A tryptophan on a strand, flanked by a glutamate and a lysine, marks this site on a YCII-related domain-containing protein from Prochlorococcus. Nearby helices and loops complete the surface, and the binder is a 126-residue nanobody. All structures and binding effects here are computed estimates that await experimental testing.

Target sequence: MPFFVKTEIIKKEYLINNDLKRKIINEHIDWVKKLKKEGINIKSGFLVDELNRPGDGGLLILEMNNYRNALKIIKNDPMIKNDLVEWKLNEWVDPNKSI

Starting nanobody: EVQLLESGGGEVQPGGSLRLSCAASGFTIDDYRMSWYRQAPGKQREWVSTILGDSAILYAESVKGRFTISRDNAKNTLYLQMSSLRAEDTAVYYCAAKEKSGPNTLGSGIPRKLYWGQGTLVTVKP

Predicted structure:
Amino acid sequence: MPFFVKTEIIKKEYLINNDLKRKIINEHIDWVKKLKKEGINIKSGFLVDELNRPGDGGLLILEMNNYRNALKIIKNDPMIKNDLVEWKLNEWVDPNKSI
Amino acid sequence: EVQLLESGGGEVQPGGSLRLSCAASGFTIDDYRMSWYRQAPGKQREWVSTILGDSAILYAESVKGRFTISRDNAKNTLYLQMSSLRAEDTAVYYCAAKEKSGPNTLGSGIPRKLYWGQGTLVTVKP
């Protein structure tokens, strides 16, 4: 089954609003936990540099049968529903697989 | 054909309350960042409040604790409940809408359109 990757960065206007960020990130974490309990293969996390510093955005990996169904799930991400991020959704393709 | 129509403005005594409505057509308000702005005579238009989603609501410091933004998705309508009104709240109030970021917005650099209503006048008598 295909893997899809959502990459995101928090919009510039919200970078200094720690209370808003914390609230919506916590909702995002709960949303991911709910999907895992429903049997969806999903992972979400921050990207850090070689010194473990954040700032390079977020990454979410989702196993789903096609882009349309992946998008239907991703649109319910609290980070997206609350318009907190610029984002993109791509299929991750393993070049070592034929087809 | 995005359209926004404000209503509920009028005259009120200091300390009074008003509720503004903004009826939206041509789009679903849940897909948009919905905001209130105001413009007093001789001043620049200033931001009042934004509802980003059910859990993300922002207010200008000057209105915190006195104004409440809300929406009714079934009626496709944005509201601003104003209380403890002061003379400095006298202004034309505008509803504004901006499309939420969709897929592939990261790195696009393309600005989203900002749509405006015609405004509704709120006058707080001295």

Numbering runs sequentially along each chain and follows no antibody scheme. Every swap is in the binder, and each variant is built on and compared with the best design so far.

## Variant 1: K100D and L106S

Problem: In CDR3, K100 hydrogen-bonds to the backbone of target K81 and rests against D83. Binder L106 lies on target T7, I9, E86, W87 and K88, pairing backbones with W87. Do K100D and L106S improve predicted recognition?

Solution: No, predicted recognition is far worse, and no reliable pose emerges. Aspartate may repel target D83, and serine would cover less of the strands, but this pair cannot separate the two effects.

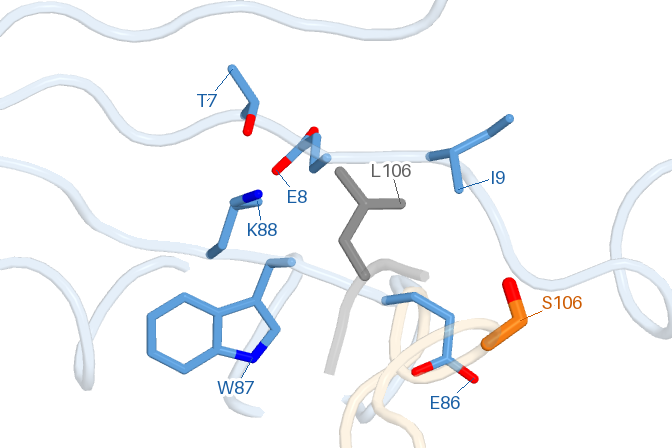
L106S laid onto the earlier pose, with the old side chain gray, the new one orange, and target residues including I9 and W87 blue. In every panel, a dashed line is a polar contact in that particular model; the discussion ignores those that don't recur across predictions.

## Variant 2: T105S

Problem: T105 in CDR3 hydrogen-bonds to target E86 and the backbone of W87. Would you keep T105S or drop it?

Solution: Keep it; predicted binding improves, and the swap is carried forward. Serine retains those bonds and also settles against target E86. Losing the methyl group may let the hydroxyl-bearing side chain fit more closely.

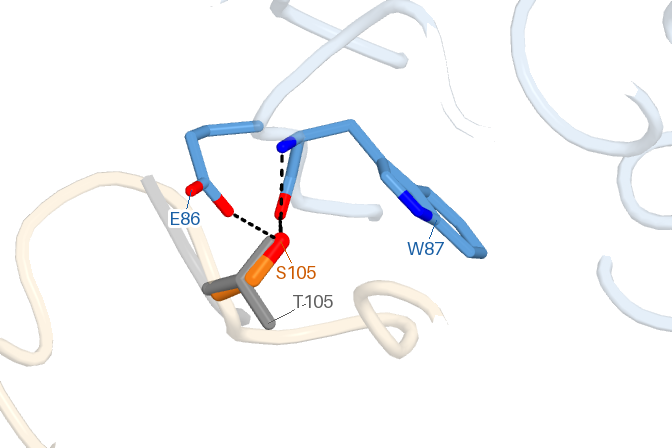
T105S beside target E86 and W87.

## Variant 3: S101R and P103K

Problem: In CDR3, S101 hydrogen-bonds to target K11 and E86, with backbone bonds to D83 and W87, while binder P103 sits against target L71 and W87. How would you summarise the effect of S101R with P103K?

Solution: Greatly reduced predicted binding, with no dependable pose. Two long, positive side chains probably crowd a closely fitted loop, though either could be responsible.

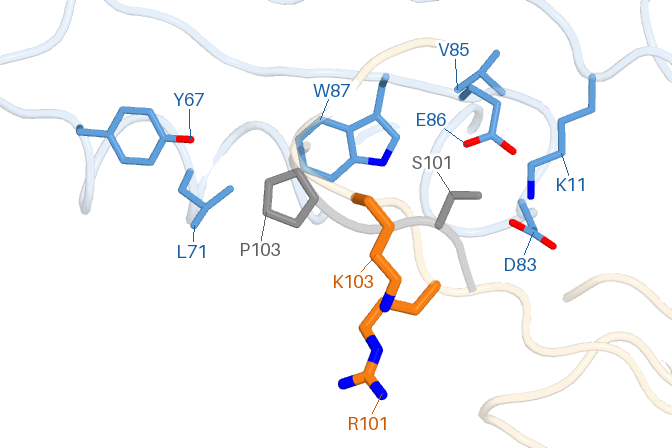
S101R and P103K near target K11, L71, E86 and W87.

## Variant 4: L58Y

Problem: L58 in CDR2 only grazes target Y14, N17 and L20. True or false: L58Y changes predicted binding very little?

Solution: False; predicted binding deteriorates. Tyrosine leans on target L20, but binder R112 loses its salt bridge to target E86. The larger ring may win its local contact by nudging the nanobody out of position.

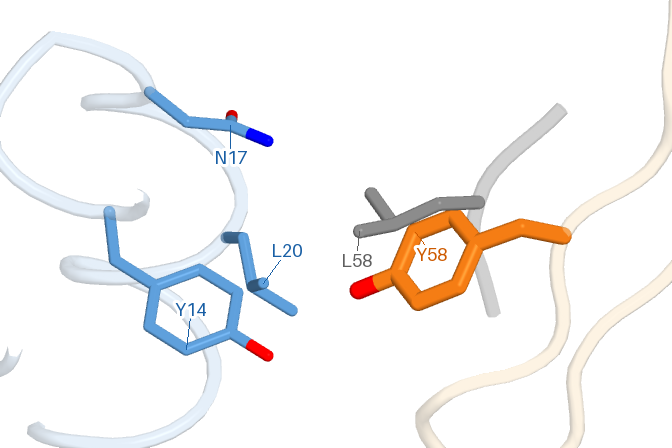
L58Y with target Y14, N17 and L20.

## Variant 5: P103G

Problem: The ring of binder P103 rests on target L71 and W87. Could you advise whether P103G weakens or strengthens the modelled grip?

Solution: It weakens the modelled grip. Glycine leaves target L71 and only brushes W87. Proline probably supplies both a nonpolar surface for these hydrophobic residues and a restraint on the loop, and glycine offers neither.

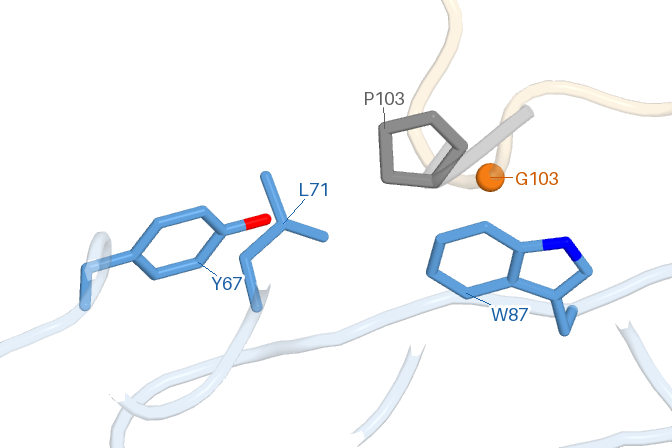
P103G near target Y67, L71 and W87.

## Variant 6: L106W and R112P

Problem: In CDR3, L106 covers the target's strands around I9 and W87, and binder R112 forms a salt bridge with target E86, close to the positive K11. Do L106W and R112P improve predicted recognition?

Solution: No, predicted recognition worsens. Tryptophan adds contact with target E8 but loses the backbone bond to W87, and proline makes no lasting contact. Either the lost bond or the lost salt bridge could account for the decline.

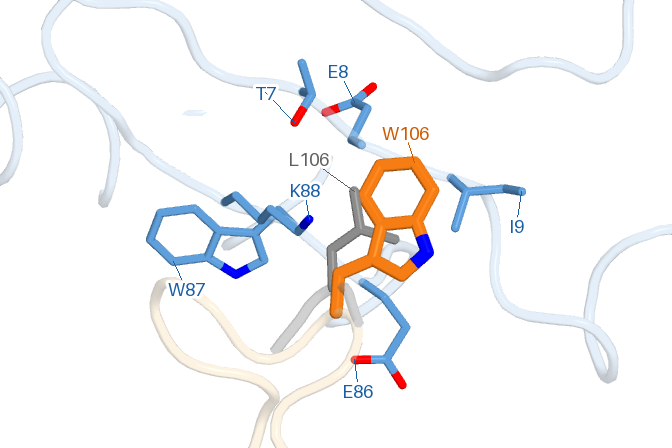
L106W against target T7, E8, I9 and W87.

## Variant 7: S101G

Problem: Binder S101 hydrogen-bonds to target K11 and E86 and makes backbone bonds to D83 and W87. Would you keep S101G or drop it?

Solution: Drop it; predicted binding suffers badly, and the nanobody cannot be placed with confidence. Glycine removes the hydroxyl and loosens the backbone, which suggests that this small polar residue anchors the loop.

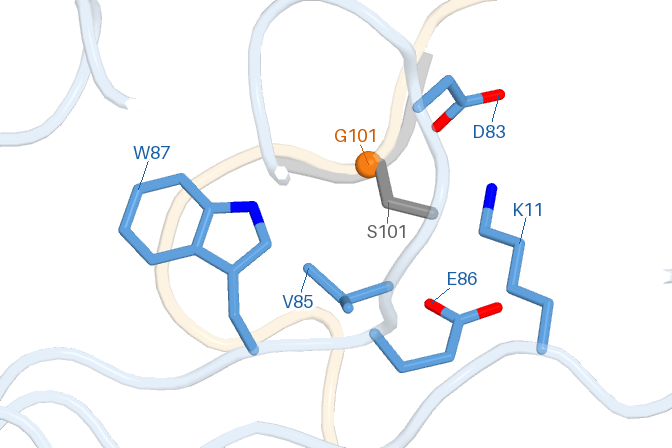
S101G among target K11, D83, E86 and W87.

## Variant 8: R33V and S55T

Problem: R33 in CDR1 forms salt bridges with target E13 and D83 and a hydrogen bond with Y14, but lies near the positive K11. S55 in CDR2 hydrogen-bonds to target E27 and makes a backbone bond to K23. What, in brief, follows from R33V with S55T?

Solution: Enhanced predicted binding, so both are carried forward. Valine rests on target D83, and threonine keeps serine's bonds. Binder L52 gains contact with target L20, and binder G53 a backbone bond to target N82. Relief of charge repulsion may outweigh the lost salt bridges, but neither swap is tested alone.

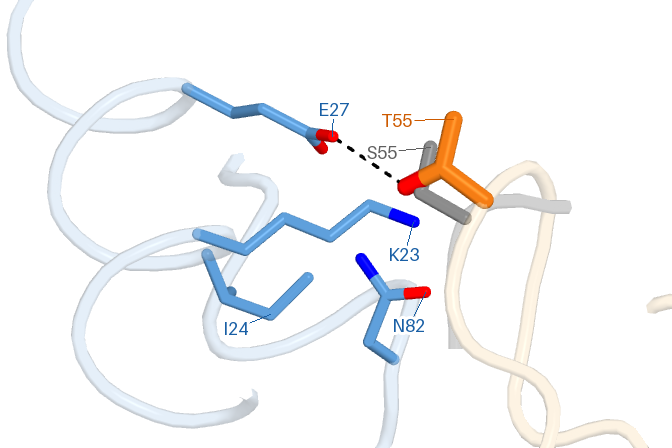
S55T beside target K23, I24, E27 and N82.

## Variant 9: G102R

Problem: G102 in CDR3 makes a backbone hydrogen bond to target W87. True or false: G102R leaves predicted binding much as it is?

Solution: False; predicted binding declines. Arginine scarcely meets target W87, and binder S101 and P103 lose backbone bonds to target W87 and L89, respectively. Binder N104 picks up target Y67, K88 and L89, so the loop seems to rearrange around the added side chain at a net cost.

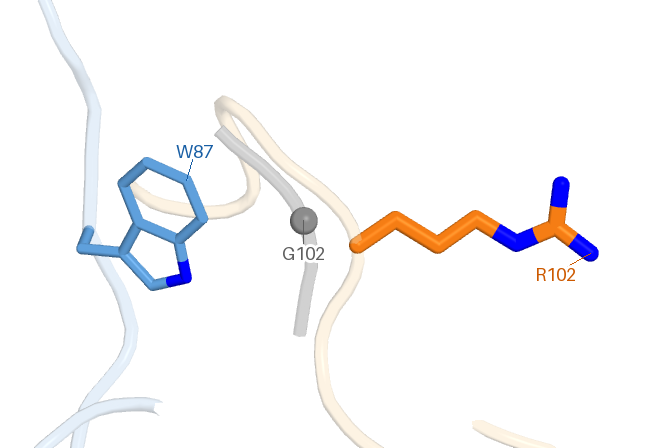
G102R next to target W87.

## Variant 10: L52V and R112H

Problem: L52 in CDR2 contacts target Y14, L20 and N82, while binder R112 now only skims target E86. Do L52V and R112H weaken or strengthen the modelled grip?

Solution: Neither; the modelled grip is essentially unchanged, and the pair is not adopted. Valine keeps only target N82, and histidine finds no steady partner. Binder T55 gains packing against target K23 and I24 while other CDR2 contacts come and go, so gains may offset losses.

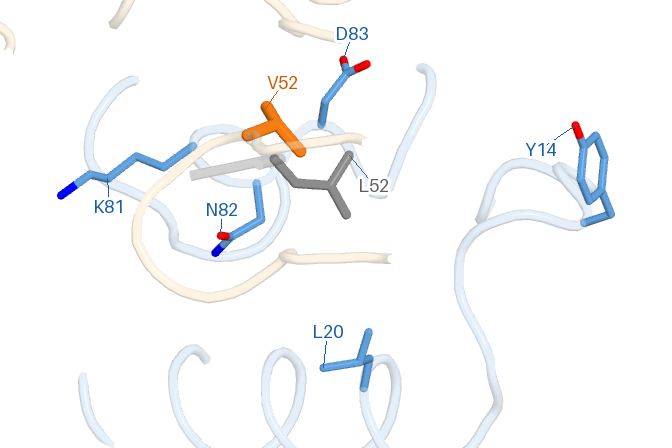
L52V with target Y14, L20 and N82.

## Variant 11: L52E

Problem: Binder L52 is nestled among target Y14, L20 and N82. Does L52E confer better predicted recognition?

Solution: No, predicted recognition falls sharply, leaving no trustworthy pose. A carboxylate is probably costly to bury against this partly nonpolar patch, and nearby target D83 may repel it.

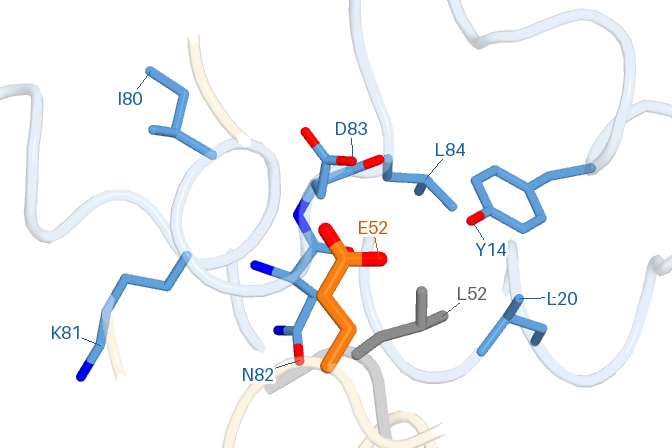
L52E laid onto the earlier pose, near target Y14, L20, N82 and D83.

## Variant 12: L106F

Problem: Binder L106 spans target T7, I9, E86, W87 and K88, with a backbone bond to W87. Would you keep L106F or drop it?

Solution: Drop it; predicted binding suffers. Phenylalanine reaches target E8 but loses E86 and the bond to W87. Tryptophan forfeits the same bond, suggesting that aromatic bulk holds the two backbones apart.

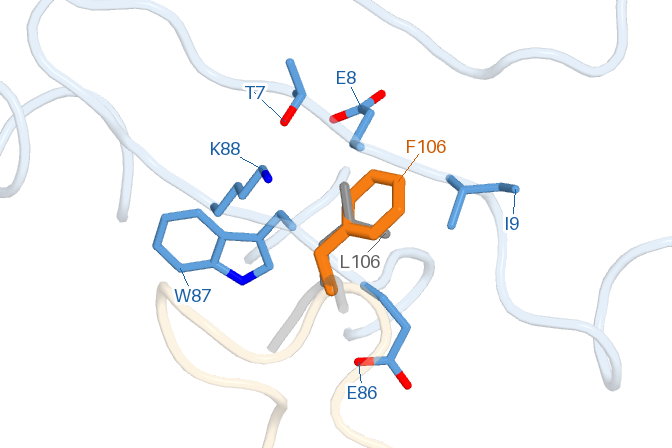
L106F against target E8, I9, E86 and W87.

## Variant 13: L58V

Problem: In the best design so far, binder L58 rests on target L20. How would you sum up the consequence of L58V?

Solution: Stronger predicted binding, and the swap is carried forward. Valine and the binder's framework W47 both meet target L15. Binder L52 moves from target L20 and N82 to I16, and binder D54 replaces G53 in bonding to target N82. The shorter side chain may let this face settle onto the target's hydrophobic loop.

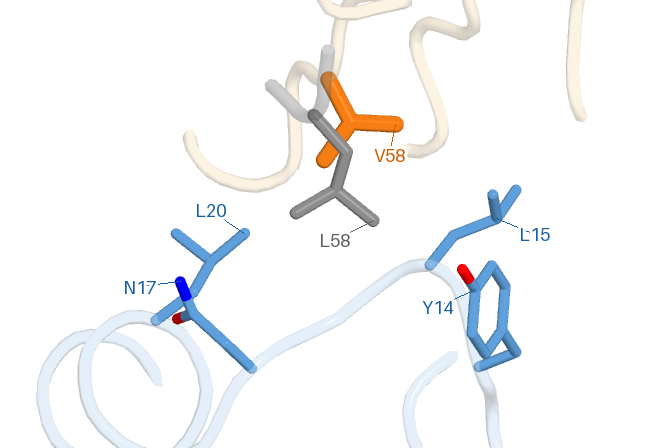
L58V near target Y14, L15, N17 and L20.

## Variant 14: G102S

Problem: Binder G102 has a backbone bond to target W87. True or false: G102S makes little difference to predicted binding?

Solution: False; predicted binding deteriorates greatly. The bond disappears, and binder W47 and L52 lose target L15 and I16, with L52 returning to its earlier partners. Even a small side chain seems disruptive, perhaps because the loop needs a backbone shape that glycine adopts most easily.

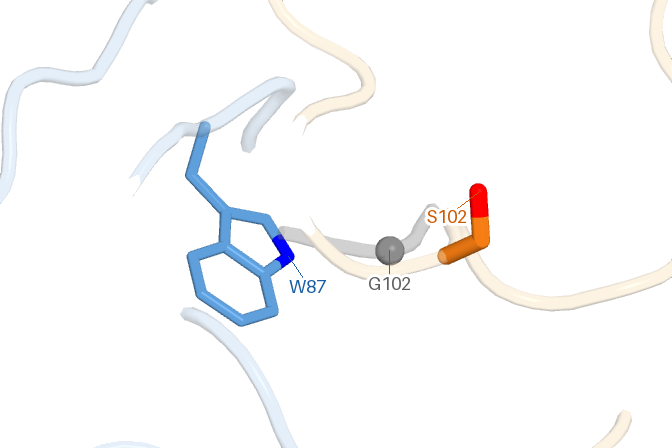
G102S beside target W87.

## Variant 15: G53I

Problem: G53 in CDR2 makes only glancing contact with target K81 and N82. Would you expect G53I to weaken or strengthen the grip?

Solution: It weakens the predicted grip. Isoleucine presses against both residues, but binder D54 loses its bond to target N82, and binder T55 its packing against target K23 and I24. Although some other contacts return, the added bulk may unseat CDR2.

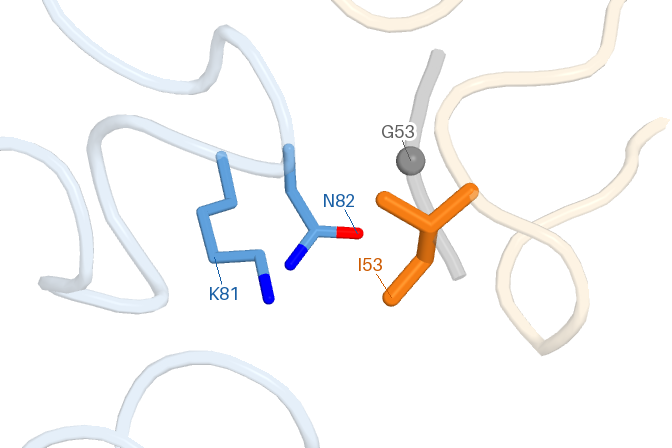
G53I with target K81 and N82.

## Variant 16: A56M and P103I

Problem: A56 in CDR2 touches target N82 and makes a backbone bond to it, while binder P103 contacts target L71 and W87 and pairs backbones with L89. Do A56M and P103I improve predicted recognition?

Solution: No, predicted recognition is far poorer, without a credible pose. Methionine may overfill a small space, and isoleucine lacks proline's backbone restraint, but their separate contributions are unknown.

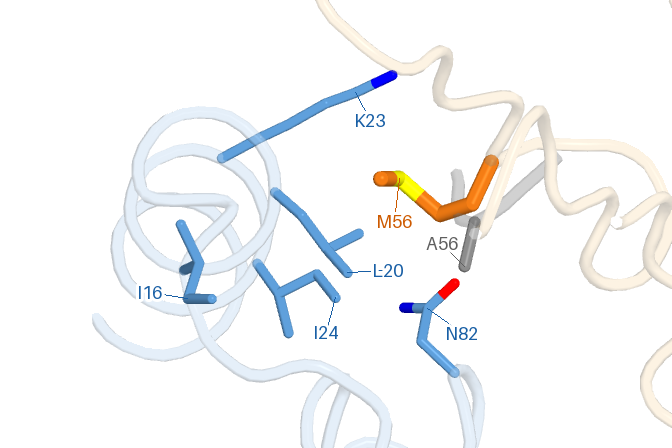
A56M among target I16, L20, I24 and N82.

## Variant 17: K100D

Problem: Binder K100 bonds to the backbone of target K81 and lies against D83. Would you keep or drop K100D on its own?

Solution: Drop it; predicted binding suffers severely, and no convincing pose remains. The swap is therefore damaging even without L106S. Aspartate is shorter than lysine, cannot donate the same hydrogen bond, and probably brings negative charge too near target D83.

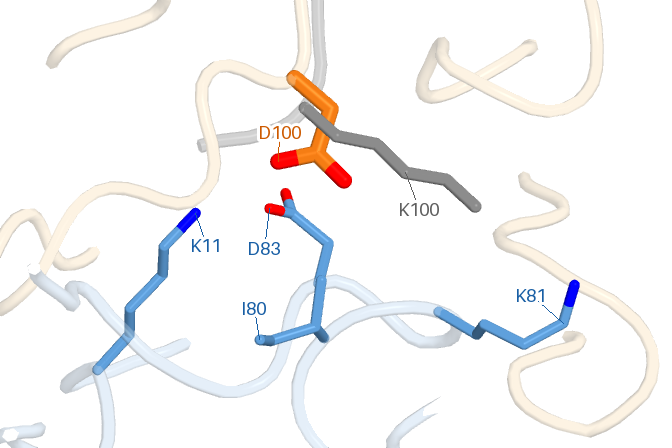
K100D laid onto the earlier pose, near target K11, K81 and D83.

## Variant 18: G102M

Problem: Binder G102 meets target W87 through a backbone bond. What, in short, does G102M do?

Solution: It greatly reduces predicted binding. Methionine hardly touches target W87, and contacts with target L15 and I16 give way to ones with L20 and I24. Serine and arginine also fare poorly, in no order of size, so the loss of glycine itself is the likely cause.

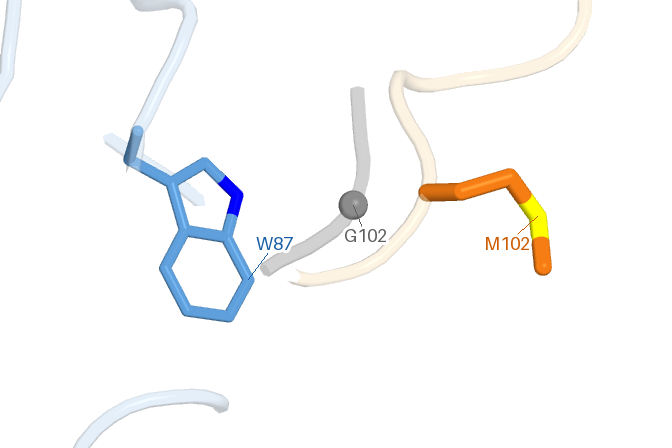
G102M next to target W87.

## The resulting design

The overall best is variant 13, which carries R33V, S55T, L58V and T105S. Its predicted binding is far better than that of the start, and its interface is modelled with moderate confidence.

Final nanobody: EVQLLESGGGEVQPGGSLRLSCAASGFTIDDYVMSWYRQAPGKQREWVSTILGDTAIVYAESVKGRFTISRDNAKNTLYLQMSSLRAEDTAVYYCAAKEKSGPNSLGSGIPRKLYWGQGTLVTVKP

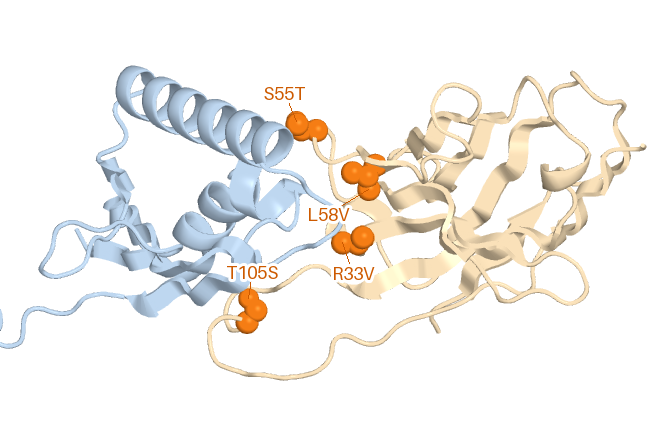
The whole final complex, with the target pale blue, the binder pale orange, and side chains that differ from the start as orange spheres.

The predictions favor a CDR3 that lies closely along the target strand bearing W87. In the binder, that means lysine at 100 beside target D83, small hydroxyl side chains at 101 and 105, glycine at 102, proline at 103 against target L71 and W87, and leucine at 106 to cover the strands while preserving backbone pairing.

Elsewhere they favor compact binder residues: valine at 58 and an aliphatic side chain at 52 facing target L15 and I16, glycine at 53, and, as a pair, valine at 33 with threonine at 55. They disfavor negative charge at binder positions 52 and 100, aromatic rings at 58 and 106, glycine at 101 or 103, and every side chain tried at 102.